# Side-chain substitutions in a nanobody against a TonB C-terminal domain protein

A site built from both strands and helices poses two chemical problems at once. Exposed strand backbone offers hydrogen bonds that demand precise geometry, while a helix presents a ridge of side chains, here a mixture of hydrophobic, polar and charged groups. A nanobody had to accommodate both on this target, a TonB C-terminal domain-containing protein from Myxococcota.

Target sequence: MRARQCLCAAGLVLLAGCAHGSSSSAKASARQAVVEAKLPELQSCWSELPADQRTRAGSLLFAVDIRRNGAVDWVTLEVDELGVPALSACAVRRIKRWRFPEDRRQTIQFGVGFAP

Starting nanobody sequence: EVQLVESGGGLVQAGDSLRLSCTASGRTASIQVAAWFRQAPGKEREFVSVIILRLGRTDYADSVRGRFSISADSAKNTVYLQMNSLKPEDTAVYYCAVAKFWVLDTIPEPSQYDHWGQGTQVTVSS

This is the structural model for those sequences.
């Protein structure tokens, strides 16, 4: 029987825990961190609108298709409560340039709220 | 400014129920998500439950799934946590938190949230 003992990174042979595989939760947290770090770009899209286009509160919901290499392939605006084409166009352009950690190809959804 | 005030905590016996409330005031219009976290003595703040306000979609930590229920009343700017079948290990300070963004398929982390309440103590005796 082939030895199946975990190769642990700790310096202690006897009590080193099992191997640490990358978890799907760690990768999901890293994707969330990208969105969080890039929120100021979306805020800029909002703040650069003429004042008469920033009078209502609402949210945008995006579906973002991410390639295995982390590049954004496609952005879909799923919900647009504000109906301001300049805002959504700006946001889509910004999101298309985002880079995520490398992982399987997948689509994530996120929502962001704006208010006057 | 957003201000959050929690209420409804207290001392109860194992098996009892409590309902926590979190009322938001101030500039609340951009809030997209509300969550409950808790912190027991000597432990890190941990996720309990989240609601995505626009979708009504909810999620729970495994340790409370099936016992706790999160809901919201947008007319009152209030989020609730109904806690049933309480156990001594549920003893903690419970915090309400809100943010202006959310991402599906992520574990909610405290750093994601923009505004926090001061917390309400829940103590469950055996």
């Amino acid at each position: 029987m082939r030895a199946r003992q975990c190769l642990c990174a700790a310096g202690l042979v006897l009590l080193a825990g099992c191997a640490h595989g990358s978890s799907s939760s760690a990768k999901a947290s890293a994707r969330q961190a990208v969105v969080e770090a890039k929120l100021p770009e979306l805020q800029s899209c909002w703040s650069e609108l003429p004042a008469d286009q920033r009078t209502r509160a609402g949210s945008l919901l995006f579906a973002v298709d991410i390639r295995r290499n982390g590049a954004v392939d496609w952005v879909t605006l799923e919900v647009d409560e504000l109906g301001v084409p300049a805002l959504s166009a700006c946001a889509v352009r910004r999101i298309k340039r985002w880079r995520f950690p490398e992982d399987r190809r997948q689509t994530i959804q996120f929502g962001v709220g704006f208010a006057p | 400014e957003v201000q959050l005030v929690e209420s409804g905590g207290g001392l109860v016996q194992a098996g009892d129920s409590l309902r926590l409330s979190c009322t938001a005031s101030g500039r609340t219009a951009s809030i997209q998500v509300a969550a409950w976290f808790r912190q027991a003595p000597g432990k890190e703040r941990e996720f309990v439950s989240v609601i995505i306000l626009r979708l009504g979609r909810t999620d729970y930590a495994d340790s409370v799934r099936g016992r706790f229920s999160i809901s919201a009343d947008s007319a009152k700017n209030t989020v609730y946590l109904q806690m049933n079948s309480l156990k001594p290990e549920d003893t903690a300070v419970y915090y309400c938190a809100v943010a202006k963004f959310w991402v599906l398929d992520t574990i909610p982390e405290p750093s994601q949230y923009d505004h926090w309440g001061q917390g309400t103590q829940v103590t469950v005796s055996s």

Every structure and outcome here reflects how a prediction model saw the interface, and none was measured in a lab. Each design was compared with the template, meaning the best design up to that point. Residues are numbered sequentially along each chain, without an antibody numbering scheme.

## W102->F

The CDR3 substitution W102->F was predicted to strengthen binding, and this design became the template. Tryptophan had rested against target L61, Q109, F110 and G111. Phenylalanine kept only L61 and G111, along with the main-chain hydrogen bond to G111. The smaller, wholly nonpolar ring may have fitted this strand surface more comfortably, even though it touched less of it.

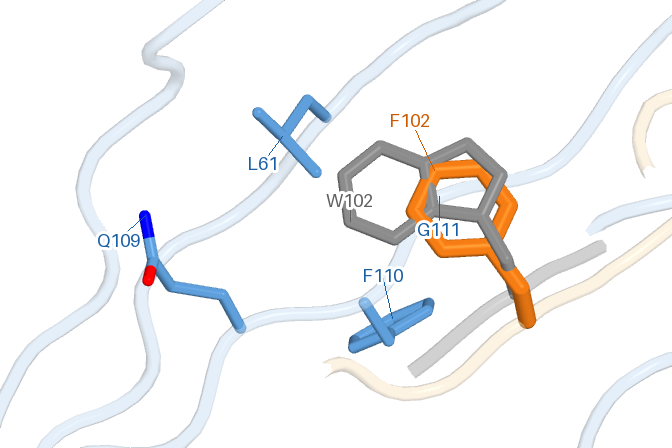
W102->F, with the old side chain in gray, the new one in orange and target L61, Q109, F110 and G111 in blue. Here and below, any dashes link polar atoms that lie close in one sampled model; the discussion ignores those that don't recur across predictions.

## V103->F

One position along, V103->F underperformed in silico. Both side chains met target Q32, V35 and F110, so the ring found no new partner, and binder F101 lost its contact with target V35. The extra bulk probably crowded that neighbor.

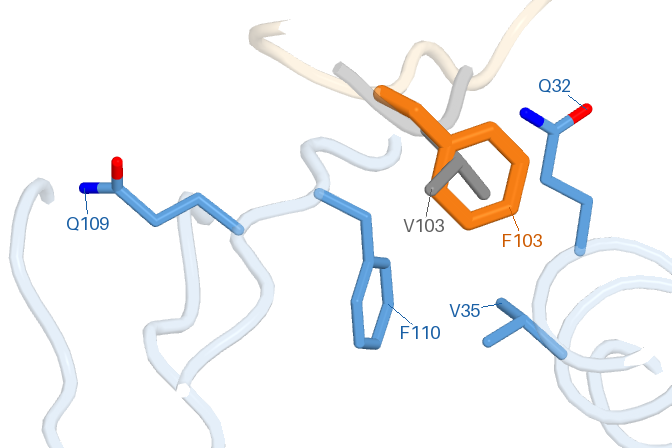
V103->F beside target Q32, V35, Q109 and F110.

## F102->T

In CDR3, F102->T was predicted to be severely damaging. The binder could no longer be placed reliably, leaving no new contacts to interpret. A short, polar threonine presumably could not cover target L61 and G111 as the phenyl ring had.

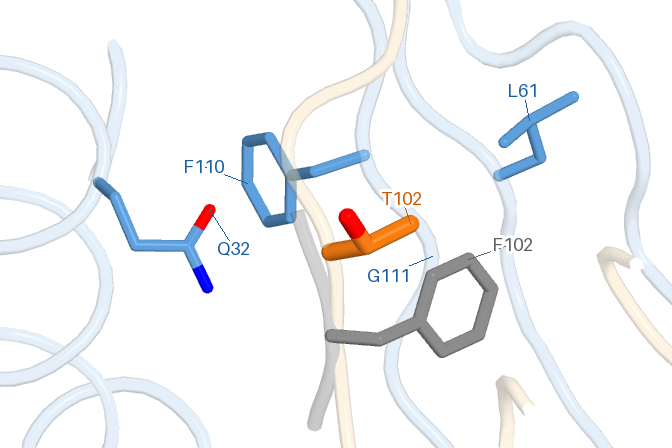
F102->T with target Q32, L61, F110 and G111.

## S111->Y

Later in CDR3, S111->Y was predicted to weaken binding. Serine had only grazed target E36, and tyrosine made similarly glancing contact with A33 and E36. The large ring gained little on the helix, but such faint contacts did not explain the decline.

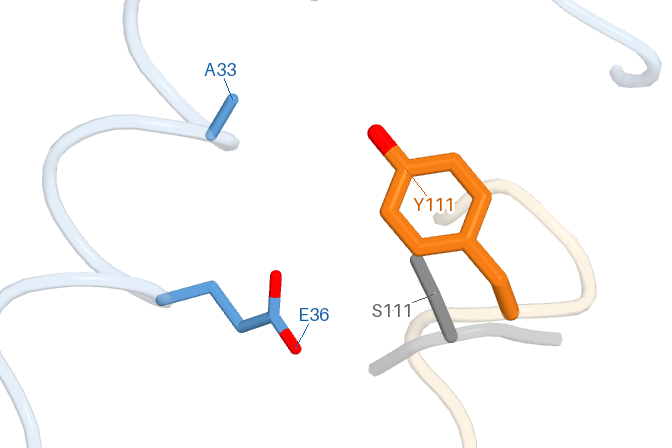
S111->Y near target A33 and E36.

## F102->H

The design carrying F102->H in CDR3 underperformed by a wide margin in silico. It yielded no trustworthy arrangement of the complex. Histidine is flat and aromatic, but its ring nitrogens favor polar partners, which may have made it a poor match for the surface at target L61 and G111.

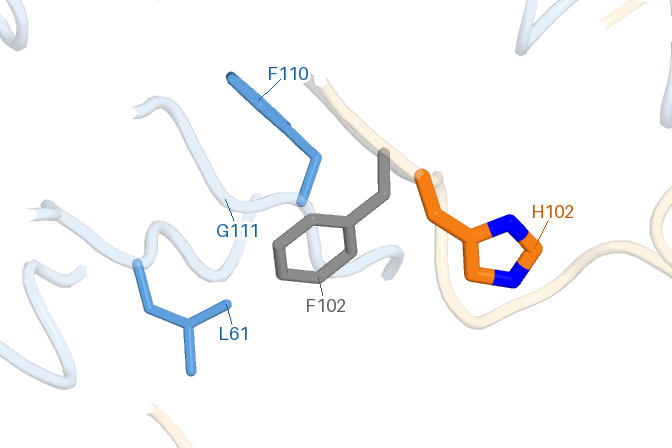
F102->H alongside target L61, F110 and G111.

## I107->F

Another CDR3 substitution, I107->F, was predicted to weaken binding greatly. Isoleucine had merely brushed target H20, S25 and Q32, yet with phenylalanine the binder's placement became uncertain. Those light contacts could not account for the result, though isoleucine might have helped to shape the loop itself.

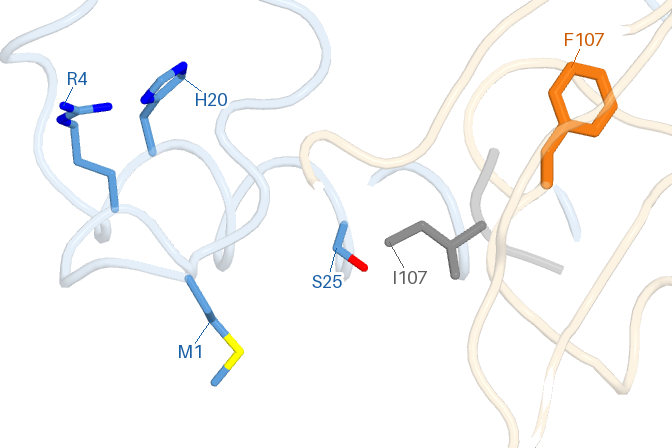
I107->F with target M1, R4, H20 and S25.

## R54->V

In CDR2, R54->V outperformed the template in silico and was carried forward with F102. Arginine had lain against target E81 and formed a salt bridge with it. Valine gave up the charge pair but touched both S59 and E81, while binder L55 gained a contact with target L61. Exposed salt bridges often contribute little because water competes for both charges, so closer nonpolar packing was plausibly worth the exchange.

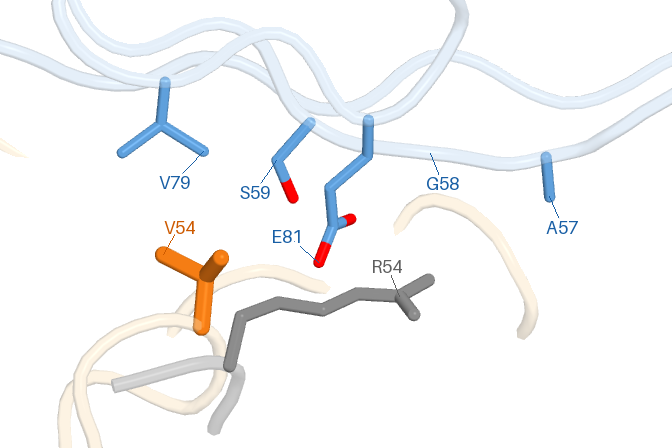
R54->V among target A57, G58, S59, V79 and E81.

## F102->W

Restoring the original CDR3 residue with F102->W was predicted to be highly damaging. Tryptophan recovered target Q109 and F110 while keeping L61, G111 and the backbone hydrogen bond. The preference for phenylalanine therefore held with either arginine or valine at binder position 54, suggesting that fit mattered more here than reach.

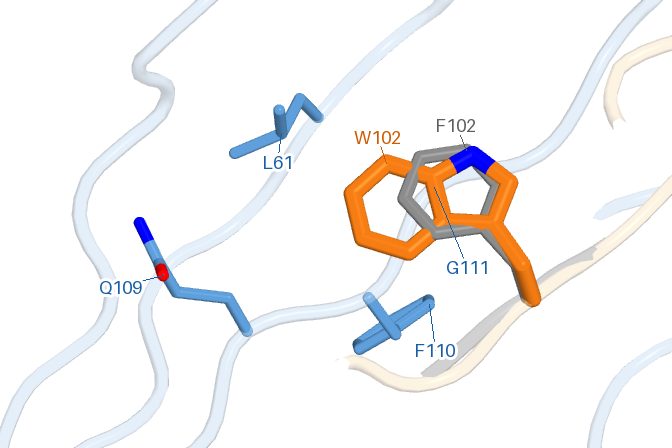
F102->W against target L61, Q109, F110 and G111.

## A29->P

The CDR1 substitution A29->P underperformed in silico. Alanine had skimmed target A57, F114 and A115, whereas proline skimmed only A115. The binder shifted, losing both the hydrogen bond from its R27 to the backbone of target P116 and the contact between its L55 and target L61. Proline restricts backbone geometry, which could explain effects so far from the substitution.

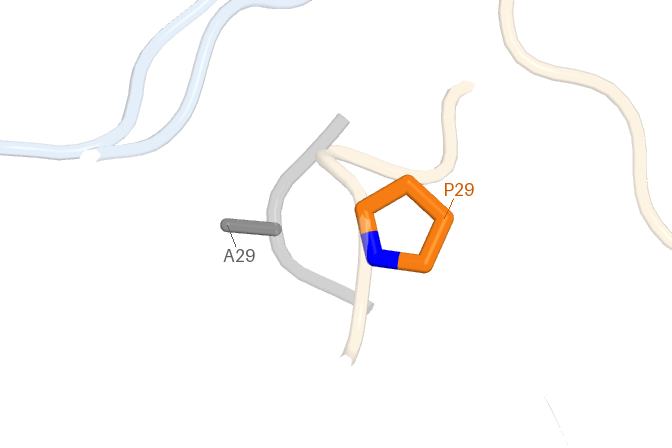
A29->P, with the old binder superimposed on the new pose and no target residue near enough to draw.

## L104->E

Predicted binding weakened sharply with L104->E in CDR3. Leucine had leaned on target Q109 and shared a main-chain hydrogen bond with it. Glutamate kept that bond, packed against target I108 instead, and formed a salt bridge with target R31. Elsewhere, binder A29 gained target A57, but binder L55 lost target L61. The new charge pair apparently did not repay the altered packing or the cost of stripping water from a carboxylate.

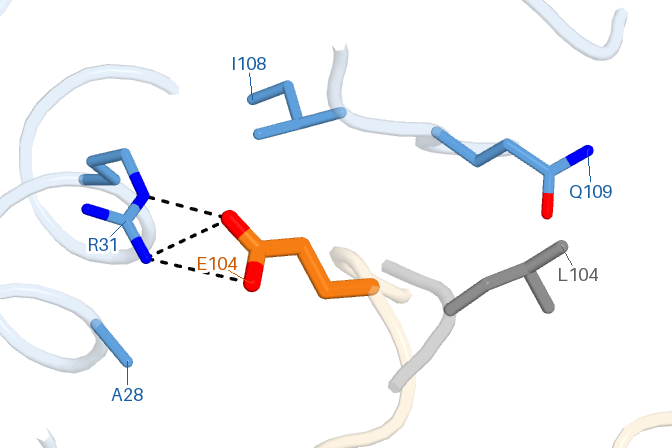
L104->E with target A28, R31, I108 and Q109.

## F101->P

F101->P, also in CDR3, underperformed badly in silico. Phenylalanine had spread across the target helix at Q32, V35, E36 and L39, and the proline design had no dependable binding geometry. Removing the aromatic ring and constraining the backbone could both have contributed.

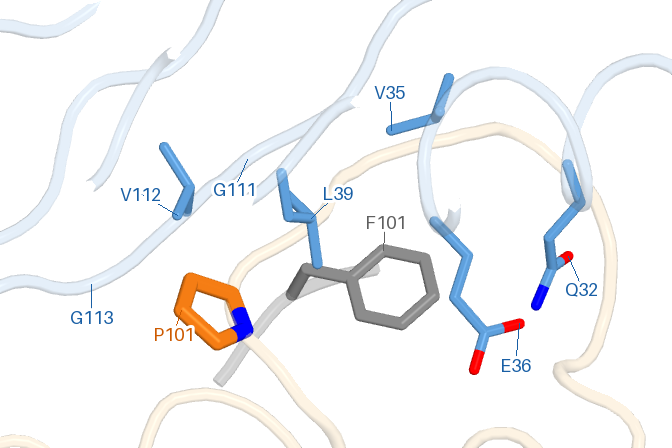
F101->P, with the variant overlaid on the earlier design's pose, near target Q32, V35, E36, L39 and G111 to G113.

## F101->S

At the same position, F101->S was predicted to weaken binding. The binder moved, and serine touched target L39 and V112 while Q32, V35 and E36 were lost from this position. A small hydroxyl-bearing side chain seemed unable to replace a broad ring on the helix.

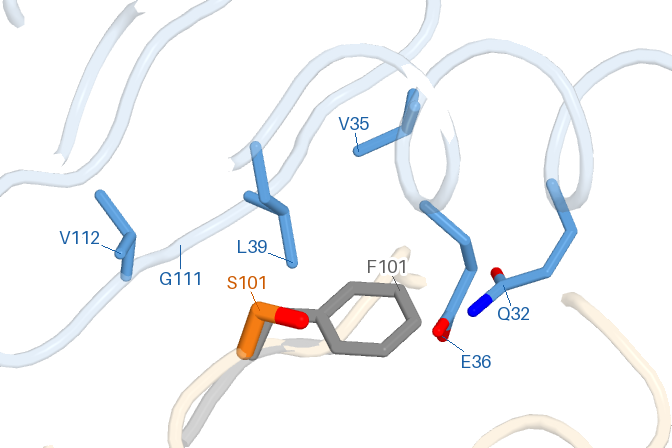
F101->S beside target Q32, V35, E36, L39, G111 and V112.

## V54->Y

Placing an aromatic ring in CDR2 through V54->Y was predicted to be very damaging. Tyrosine retained target S59 and E81 and added V79, but binder L55 parted from target L61. Arginine had lacked that neighboring contact too, so large residues at position 54 may have held L55 away from the surface.

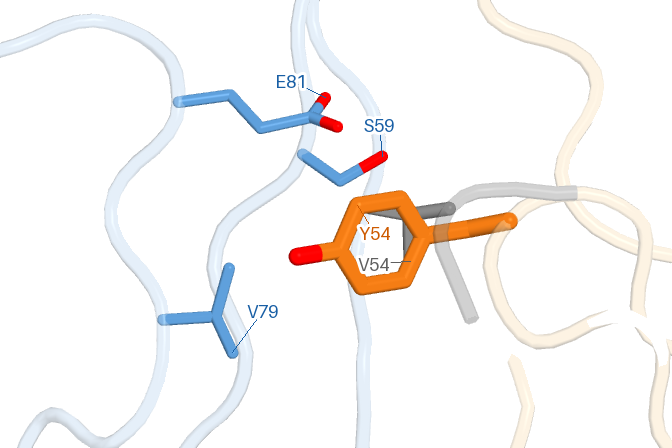
V54->Y with target S59, V79 and E81.

## T106->Y

The CDR3 design T106->Y underperformed in silico. Threonine had touched target Q32 and hydrogen-bonded to it, whereas tyrosine lay along A28, S29 and Q32 without that bond. The binder repositioned, its F101 gained target V112, and its Q112 also stopped hydrogen-bonding to target Q32. The added packing probably failed to compensate for depriving that glutamine of polar partners.

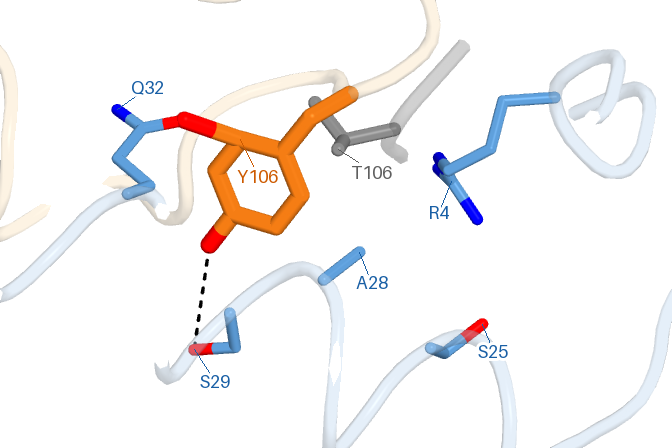
T106->Y, with the old binder superimposed on the new pose, near target R4, S25, A28, S29 and Q32.

## F101->W

Enlarging a CDR3 ring with F101->W was predicted to be advantageous, and W101 joined V54 and F102 in the template. Tryptophan covered the same target residues as phenylalanine: Q32, V35, E36 and L39. Binder K100 gained a hydrogen bond to target Q43, while binder T106 lost its packing against target Q32 but kept its hydrogen bond. The broader indole may have covered the helix better, although the new K100 bond could also have helped.

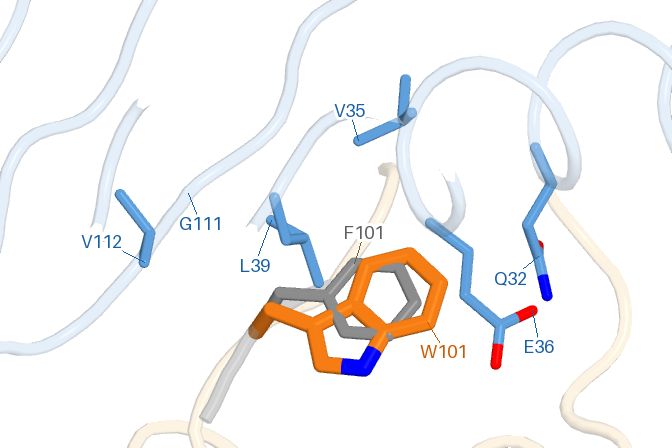
F101->W against target Q32, V35, E36, L39, G111 and V112.

## L104->Y

With L104->Y in CDR3, the design underperformed heavily in silico. Like leucine, tyrosine rested on target Q109 and made the main-chain hydrogen bond to it. The unchanged contacts offered no explanation for so large a loss.

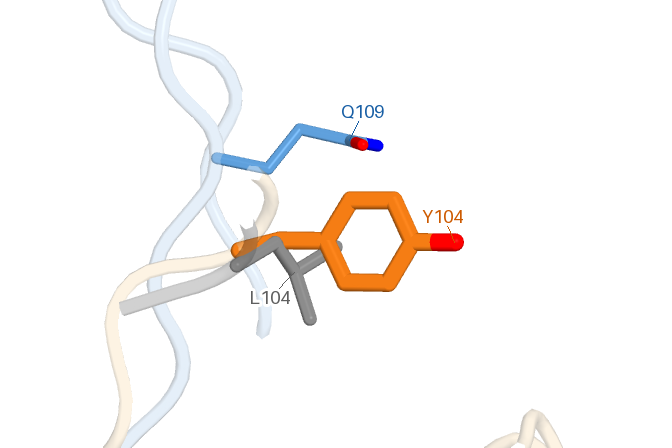
L104->Y next to target Q109.

## R54->V + F101->W + W102->F

The best design overall combined R54->V + F101->W + W102->F. It far outperformed the starting nanobody in silico, and its interface was predicted with confidence.

Final nanobody sequence: EVQLVESGGGLVQAGDSLRLSCTASGRTASIQVAAWFRQAPGKEREFVSVIILVLGRTDYADSVRGRFSISADSAKNTVYLQMNSLKPEDTAVYYCAVAKWFVLDTIPEPSQYDHWGQGTQVTVSS

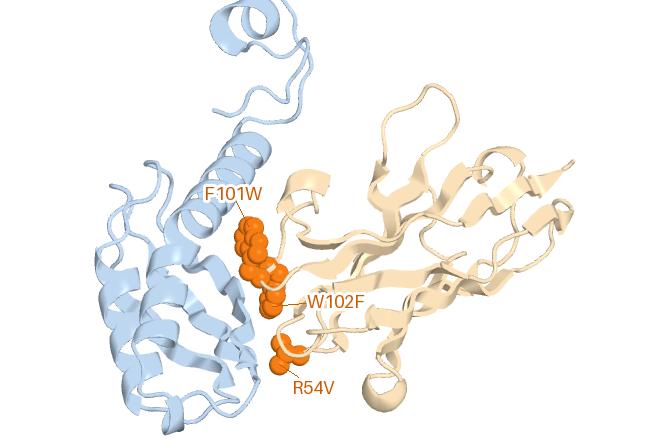
The whole final complex, with the target in pale blue, the binder in pale orange and the side chains that differ from the start as orange spheres.

## What this target wants from a binder

CDR3 carried most of the modelled interface. The backbones of binder K100, F102 and L104 paired with target G113, G111 and Q109, respectively. Along this stretch, the predictions favored a large aromatic at 101 against the helix, with tryptophan best among those tried, and phenylalanine at 102 against the strands. They preferred the existing aliphatic V103, L104 and I107 to the replacements tested, and small polar residues to tyrosine at 106 and 111. Binder T106 and Q112 supplied hydrogen bonds to target Q32.

In CDR2, the predictions favored a compact valine at 54, accompanied by binder L55 resting on target L61. CDR1 contributed through R27, S30 and the binder's own Q32, and fared better with alanine than proline at 29.

The predictions argued against proline or serine at 101, against threonine, histidine or tryptophan at 102, and against glutamate at 104. Aromatic rings at 54, 103, 104, 106, 107 and 111 were all disfavored. Neither a new salt bridge nor a wider set of contacts guaranteed stronger predicted binding, and several unfavorable substitutions came with the loss of contacts that other binder residues had already made.